# Tuning a nanobody against casein kinase II subunit beta

The target is casein kinase II subunit beta, the regulatory subunit of the kinase CK2.

Target sequence: MFKATGEMTTDSDEDYSEISGSDRDEEITWIEWFCHLKGNEFFVEVDEDYIQDDFNLTGLSAQVPCYEDALNMILDFDDQDDHRLQDDQQPLVETAAQMLYGLIHARFILTSRGMAAMLDKYNCYVYGKCPLTQCEAINQAVLPIGMSDLLRQSAAKVYCPHCREIYFPKSSKLECLDGAYFGTTFAHLFFLTYQQQVPPTMPVPHCPRIYGFKIHKSVKENLRKQCERAQKQLPMFSGKPAGTEESRRGSAGREEIVVD

Starting nanobody: QVQLQESGGGLVQPGSSLRLSCAASGFNFENEIMAWVRQAPGKGPEWVSSIIVIIDKSWYATSVKGRFSISRDNPSKTLYLQMNSLRPEDSAVYYCARLLIRNRRSSYEYRGQGTQVTVSS

A model of the two together, with the target as the first chain:
Amino acid sequence: MFKATGEMTTDSDEDYSEISGSDRDEEITWIEWFCHLKGNEFFVEVDEDYIQDDFNLTGLSAQVPCYEDALNMILDFDDQDDHRLQDDQQPLVETAAQMLYGLIHARFILTSRGMAAMLDKYNCYVYGKCPLTQCEAINQAVLPIGMSDLLRQSAAKVYCPHCREIYFPKSSKLECLDGAYFGTTFAHLFFLTYQQQVPPTMPVPHCPRIYGFKIHKSVKENLRKQCERAQKQLPMFSGKPAGTEESRRGSAGREEIVVD
Amino acid sequence: QVQLQESGGGLVQPGSSLRLSCAASGFNFENEIMAWVRQAPGKGPEWVSSIIVIIDKSWYATSVKGRFSISRDNPSKTLYLQMNSLRPEDSAVYYCARLLIRNRRSSYEYRGQGTQVTVSS
């Protein structure tokens, strides 16, 4: 259990189990503390049972420095050694714990428990709303999405299920988070799981006008065809996965996630 | 096998700048905490700066903060230390190391001979 009073001194570490404050000496877990920090409201609290199952953490020890100490910090384990670490090295372990938690979080939110917790945040607009005018008109919420599952490749972005586009978050705090803490899969799996959250129609392309008059039919027809093509890129508009071939890769977007 | 090779030291006047380099090989450089440690004659090792390589986040000893800058280049597996506003008390042999933390204890893994920095007034 992380002690919120900031006692990094050696004398107070041994007595944390006996701490009783007149004042709420918070016996909160490291996870509760971390997820309630300013700027971290975007994380859900990962179940400790999930973290304690070694299978769920396979491969992470090779990706995070100080893995053992980071994991012990997350689980509030090993309070007898706290007073040995010098102050100038404590930020390294704290940072490693935050990195490890983010990578665990990206896995946890793919579980049914994790998706349910993310649904609660989604319904509260924690990740904001879609900036597209037609999406804003229906008050469309967005979800965080990573453009890579790897650390330090891309900051978190947001995904809109209405227009099916990816945007920079409006929140500068969310933009400071690594996209790997949400991953490339979560947002899409979420809407496959909760299909009732997907609006039944997509925005239509803007119809150009000159002095309020619609432009010639051929331009309008081209816009209609473009809109129909965009709608067919998602499985929910087709009973068949006809739009999954490589020809749909954007120049910068590489391959999209393929759902089998 | 782990190899670290420091370079870029020299004899300079106070207020000068130097850039140290450390070529790394034989380990997964990106997944490590790397550090610069210096040792002046007759003194024990003194931690200068550390970096979590993968996220490019760094920390500094108070004696060098604002004057020194640690950085890295992942493709070349090279660690750097940019030293500005050098003072005579910065004179030391500078080593790069892997910083290993386990059970709340830190240790430094050195593999090179270091590079001498001498700041003489």

All structures and binding changes here are computed, and none is confirmed by measurement. Numbering is sequential along each chain rather than by an antibody scheme.

The nanobody sits on a target helix, with its I33, S50, I52, W59 and I101 gathered around target L92. CDR2 extends to target M99, L151 and R152, the last forming a salt bridge with binder D56. The CDR3 backbone hydrogen-bonds to target D69.

Each step changes the binder and is compared with the baseline, the best design so far.

## 1. I55Q/Y108Q

I55 in CDR2 rests against target M99, and Y108 in CDR3 hydrogen-bonds to target Q89. After I55Q/Y108Q, the binder is predicted to bind far more loosely.

No reliable pose emerges. Polar glutamine may be a poor partner for methionine, but either change could be responsible. Neither is kept.

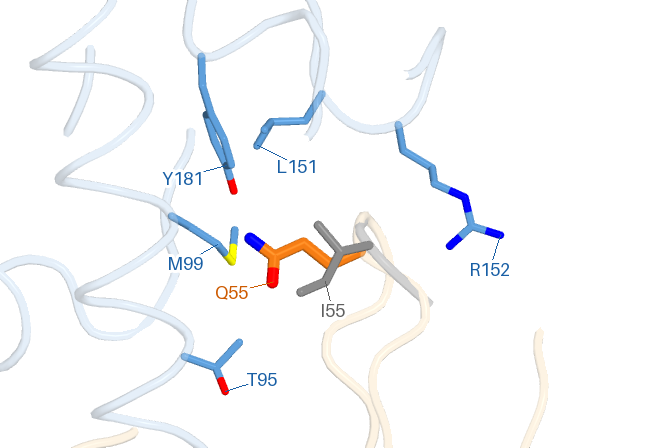
I55Q laid onto the earlier pose near target M99, L151 and R152, with the old side chain gray, the new one orange and target residues blue. Only one of the repeated predictions is pictured each time, with dashes for its possible hydrogen bonds; the description keeps to bonds found in a majority of the models.

## 2. R104G

R104 in CDR3 lies against target L85 and makes backbone hydrogen bonds to it and to target D69. The R104G variant's modelled binding is stronger than the baseline's, so it becomes the baseline.

Glycine keeps the D69 bond, which needs no side chain. Binder I101 trades target L92 for L85, binder Y108 loses its Q89 bond, and binder R72 no longer sits near the like-charged target R152. Removing bulk may let the loop settle better.

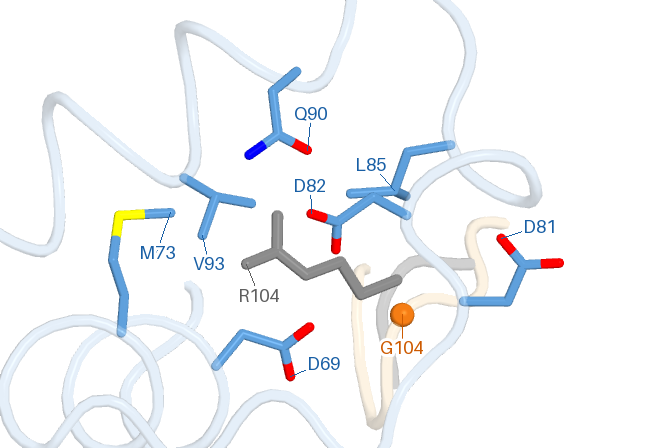
R104G with target D69, L85 and V93.

## 3. I101V

I101 in CDR3 touches target C66, L85 and V93. Consider I101V, which worsens predicted binding.

Valine keeps C66 and V93 but loses L85, and the pose shifts, returning binder R72 toward target R152. Isoleucine's extra carbon probably helps span this nonpolar patch, and I101 stays.

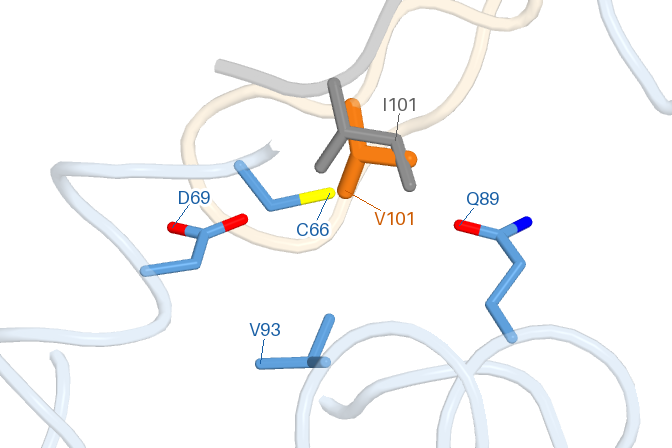
I101V near target C66 and V93, with the old binder laid onto the new pose.

## 4. S50L

S50 in CDR2 sits against target L92. With S50L, the design is predicted to fall far short of the baseline.

The variant cannot be placed with confidence. Although leucine suits a nonpolar partner, there may be no room for it among the side chains surrounding L92. Serine stays.

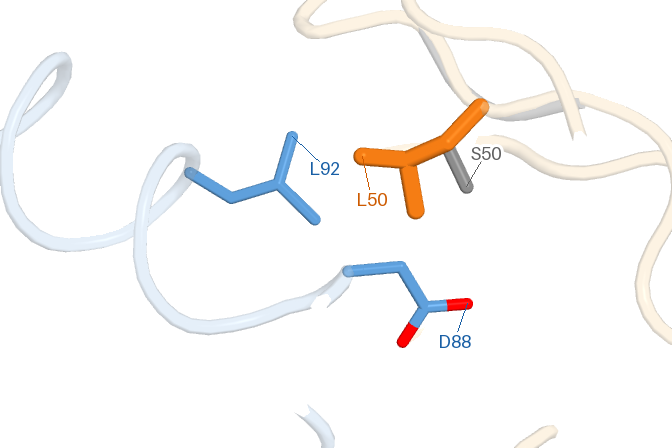
S50L laid onto the earlier pose, beside target D88 and L92.

## 5. R102S

R102 in CDR3 only grazes target D69. The computed verdict on R102S is a greatly impaired binder.

Serine makes no lasting target contact, and the binder docks differently. So light an original contact hardly explains the loss. Arginine, which stays, may shape the loop or favor the acidic surroundings.

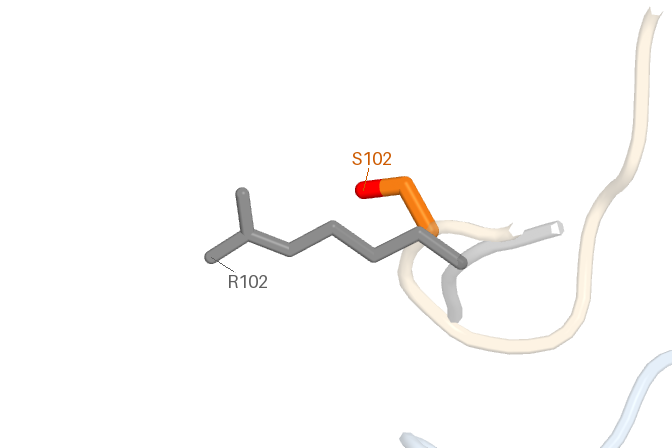
R102S with the old binder laid onto the new pose and no target residue near enough to draw.

## 6. G104H

G104 hydrogen-bonds to target D69 through its backbone. After G104H, binding is expected to be much looser.

There is no dependable pose to inspect. The ring may restore the crowding that removing arginine seemed to relieve. Glycine stays.

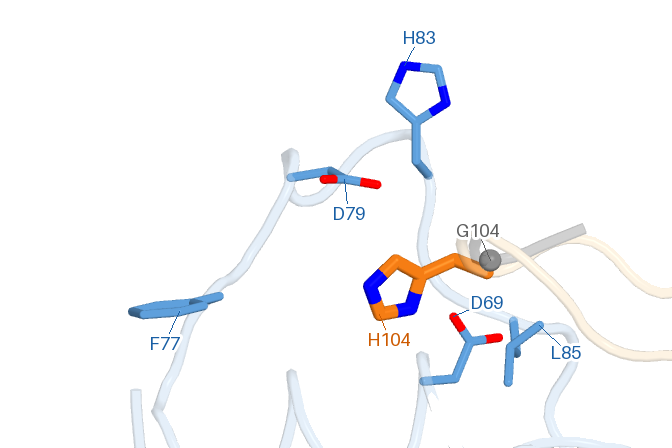
G104H with target D69, H83 and L85.

## 7. G104R/S107E

G104 holds its bond to target D69, while S107, also in CDR3, has no stable target contact. For G104R/S107E, predicted binding is weaker than the baseline's.

Arginine keeps the bond and leans on target H83, while glutamate finds no steady partner. Binder S106 loses a hydrogen bond to target Q89, and binder R72 again approaches target R152. Step 2 casts suspicion on arginine, though glutamate may contribute. Both are dropped.

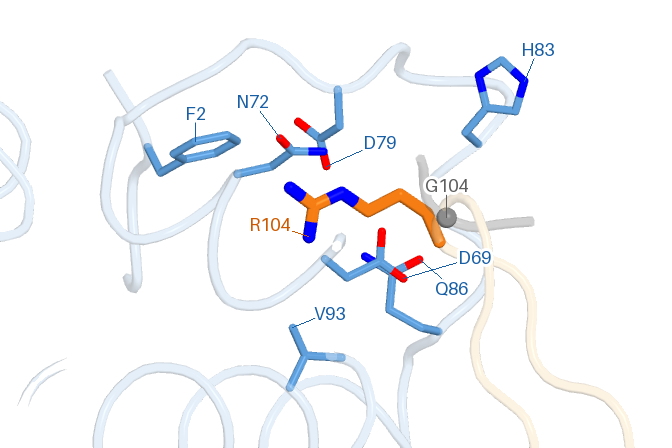
G104R with target D69 and H83.

## 8. N31D

N31 in CDR1 hydrogen-bonds to the backbone of target A62 and touches target Q63. Consider N31D, which sharply worsens modelled binding.

No trustworthy pose results. Aspartate has nearly the same shape but is charged and lacks the amide's hydrogen-bond donor, so it may be costly to shield from water here. The baseline stands.

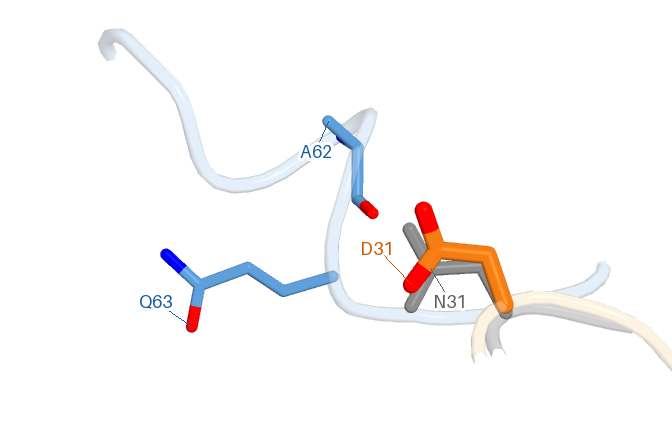
N31D laid onto the earlier pose, beside target A62 and Q63.

## 9. S58G/S106G

S58 in CDR2 has no persistent target contact, and S106 in CDR3 hydrogen-bonds to target Q89. The S58G/S106G pair is predicted to outperform the baseline, and both changes carry forward.

G58 still has no steady partner, and G106 merely brushes target L85 and Q89. Elsewhere, binder N31, I33 and I52 gain packing against target A62, C66 and P65, respectively. The glycines may let the loops seat more closely, but neither can be credited alone.

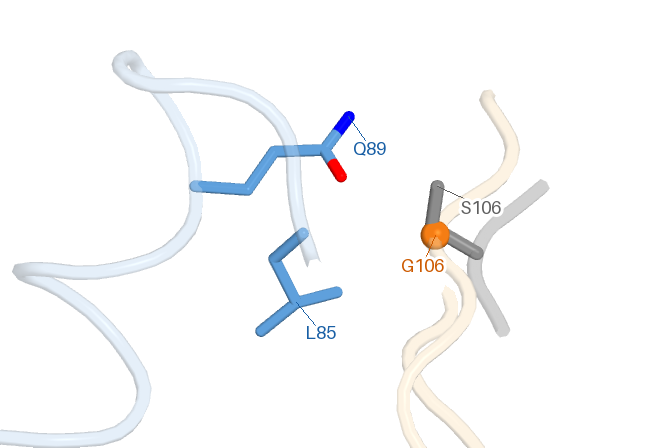
S106G with target L85 and Q89.

## 10. I33Y/R102Y

I33 in CDR1 nestles against target P65, C66 and L92, while R102 skims target D69. For I33Y/R102Y, the prediction is a severely impaired binder.

The pose is unresolved. Tyrosine may be too large at position 33, and replacing R102 was already costly in step 5, so both changes are suspect. Neither is kept.

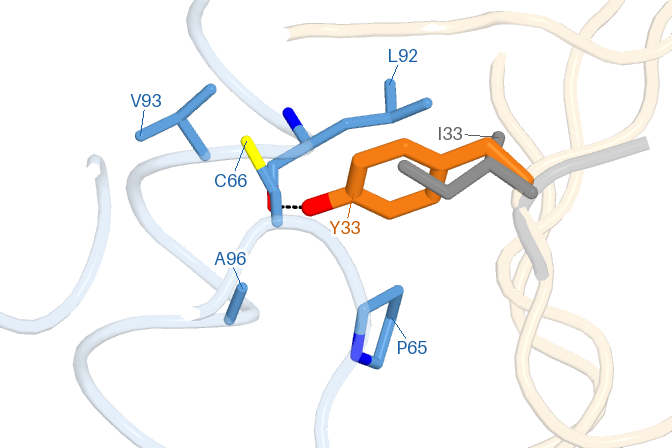
I33Y with target P65, C66 and L92.

## 11. N103G

N103 in CDR3 makes a backbone hydrogen bond to target D69. After N103G, the binder is expected to bind about as before.

Glycine makes the same bond, suggesting that the side chain adds little. The baseline keeps asparagine.

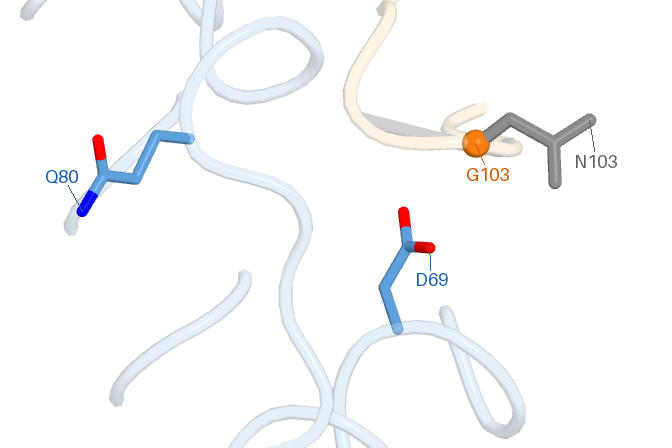
N103G with target D69 and Q80.

## 12. N31I

N31 now rests against target A62 without its earlier hydrogen bond. The N31I variant's computed binding is stronger than the baseline's, and the change carries forward.

Isoleucine only lightly touches target A62 and P65, so contacts do not explain the gain. Taken with N31D, the result suggests that this edge prefers a nonpolar side chain to a polar or charged one.

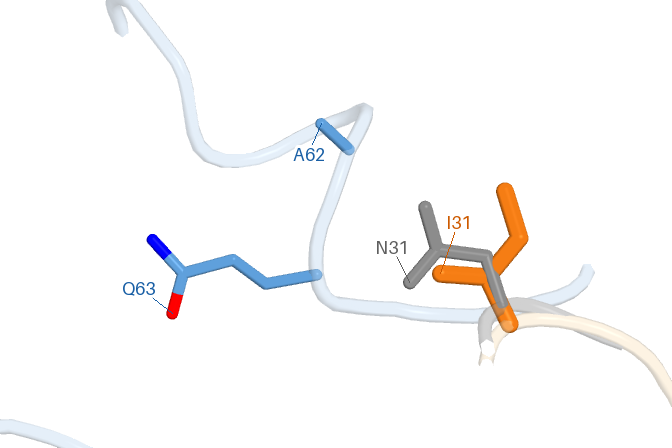
N31I with target A62 and Q63.

## 13. G104H on the current baseline

G104 still bonds to target D69, now in a binder carrying N31I/S58G/S106G. Consider G104H again, which worsens predicted binding, though less drastically than in step 6.

Histidine keeps the bond and meets target L85, while binder I31 gains contact with target A62 and Q63. These added contacts do not account for the loss, which may reflect the strain of accommodating a ring. Glycine stays.

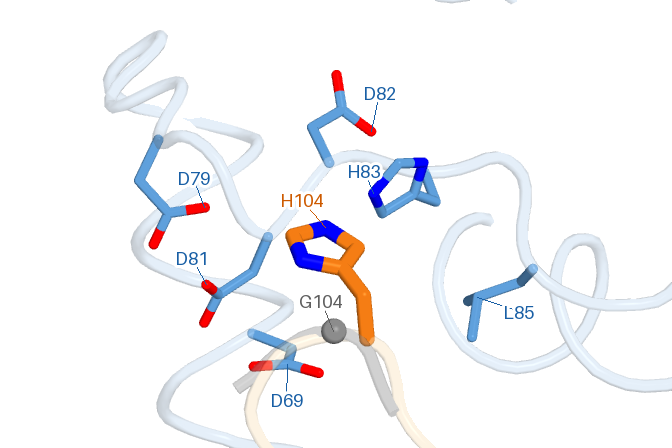
G104H with target D69, D79, H83 and L85.

## 14. I55V/E109D

I55 touches target M99 and makes a backbone hydrogen bond to target R152, whereas E109 in CDR3 has no regular target contact. I55V/E109D is predicted to underperform the baseline.

Valine retains both interactions and aspartate gains none, but binder Y108 loses a hydrogen bond to target D88. New packing by binder I31 and I101 evidently does not compensate. Thinner coverage of M99 or a shifted CDR3 could be the cause. Both changes are dropped.

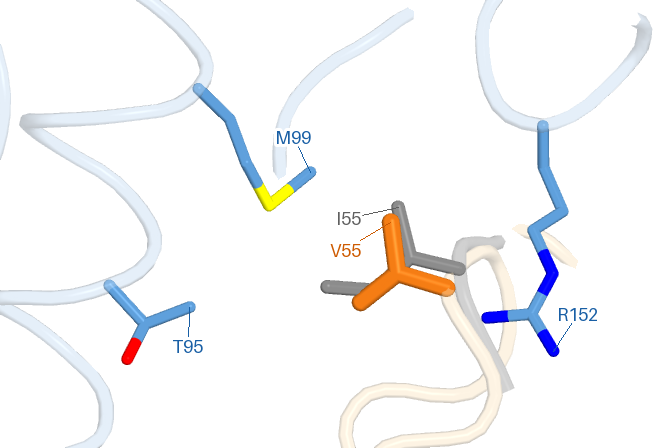
I55V with target T95, M99 and R152.

## 15. G104N

G104 offers target D69 its backbone hydrogen bond. The computed verdict on G104N is a roughly equivalent binder.

Asparagine preserves the bond and touches target H83. The position apparently tolerates a compact, neutral side chain better than the larger histidine or arginine. The baseline keeps glycine.

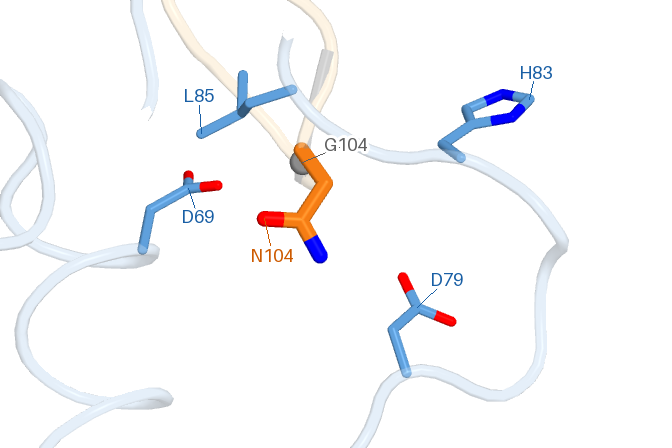
G104N with target D69, H83 and L85.

## The final design and what the target wants

The best design is the one from step 12, carrying N31I/S58G/R104G/S106G. It is predicted to bind far better than the start, through a confidently modelled interface.

Final sequence: QVQLQESGGGLVQPGSSLRLSCAASGFNFEIEIMAWVRQAPGKGPEWVSSIIVIIDKGWYATSVKGRFSISRDNPSKTLYLQMNSLRPEDSAVYYCARLLIRNGRGSYEYRGQGTQVTVSS

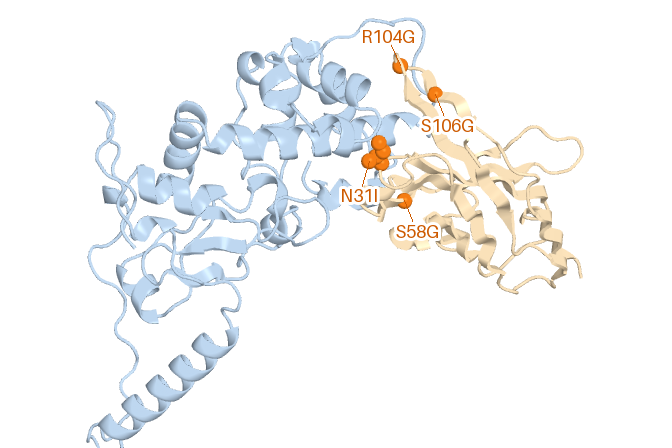
The final complex, with the target pale blue, the binder pale orange and the side chains that differ from the start as orange spheres.

The predictions favor a nonpolar core, with binder I33, I52 and W59 around target L92 and a small residue at binder position 50. They favor isoleucine at 101 to span target C66, L85 and V93. Binder I54 and I55 cover target L151 and M99, while binder D56 pairs with target R152 and binder Y108 bonds to target D88.

CDR3 holds target D69 through the backbone of positions 103 and 104, where glycine and asparagine fare about equally. The predictions also favor arginine at 102, isoleucine at 31, and glycines at 58 and 106, tested only together.

They disfavor bulk at 50 or 104, negative charge at 31 and a shorter side chain at 101. Replacing I33, I55 or Y108 also looks risky, although each was changed only alongside another residue.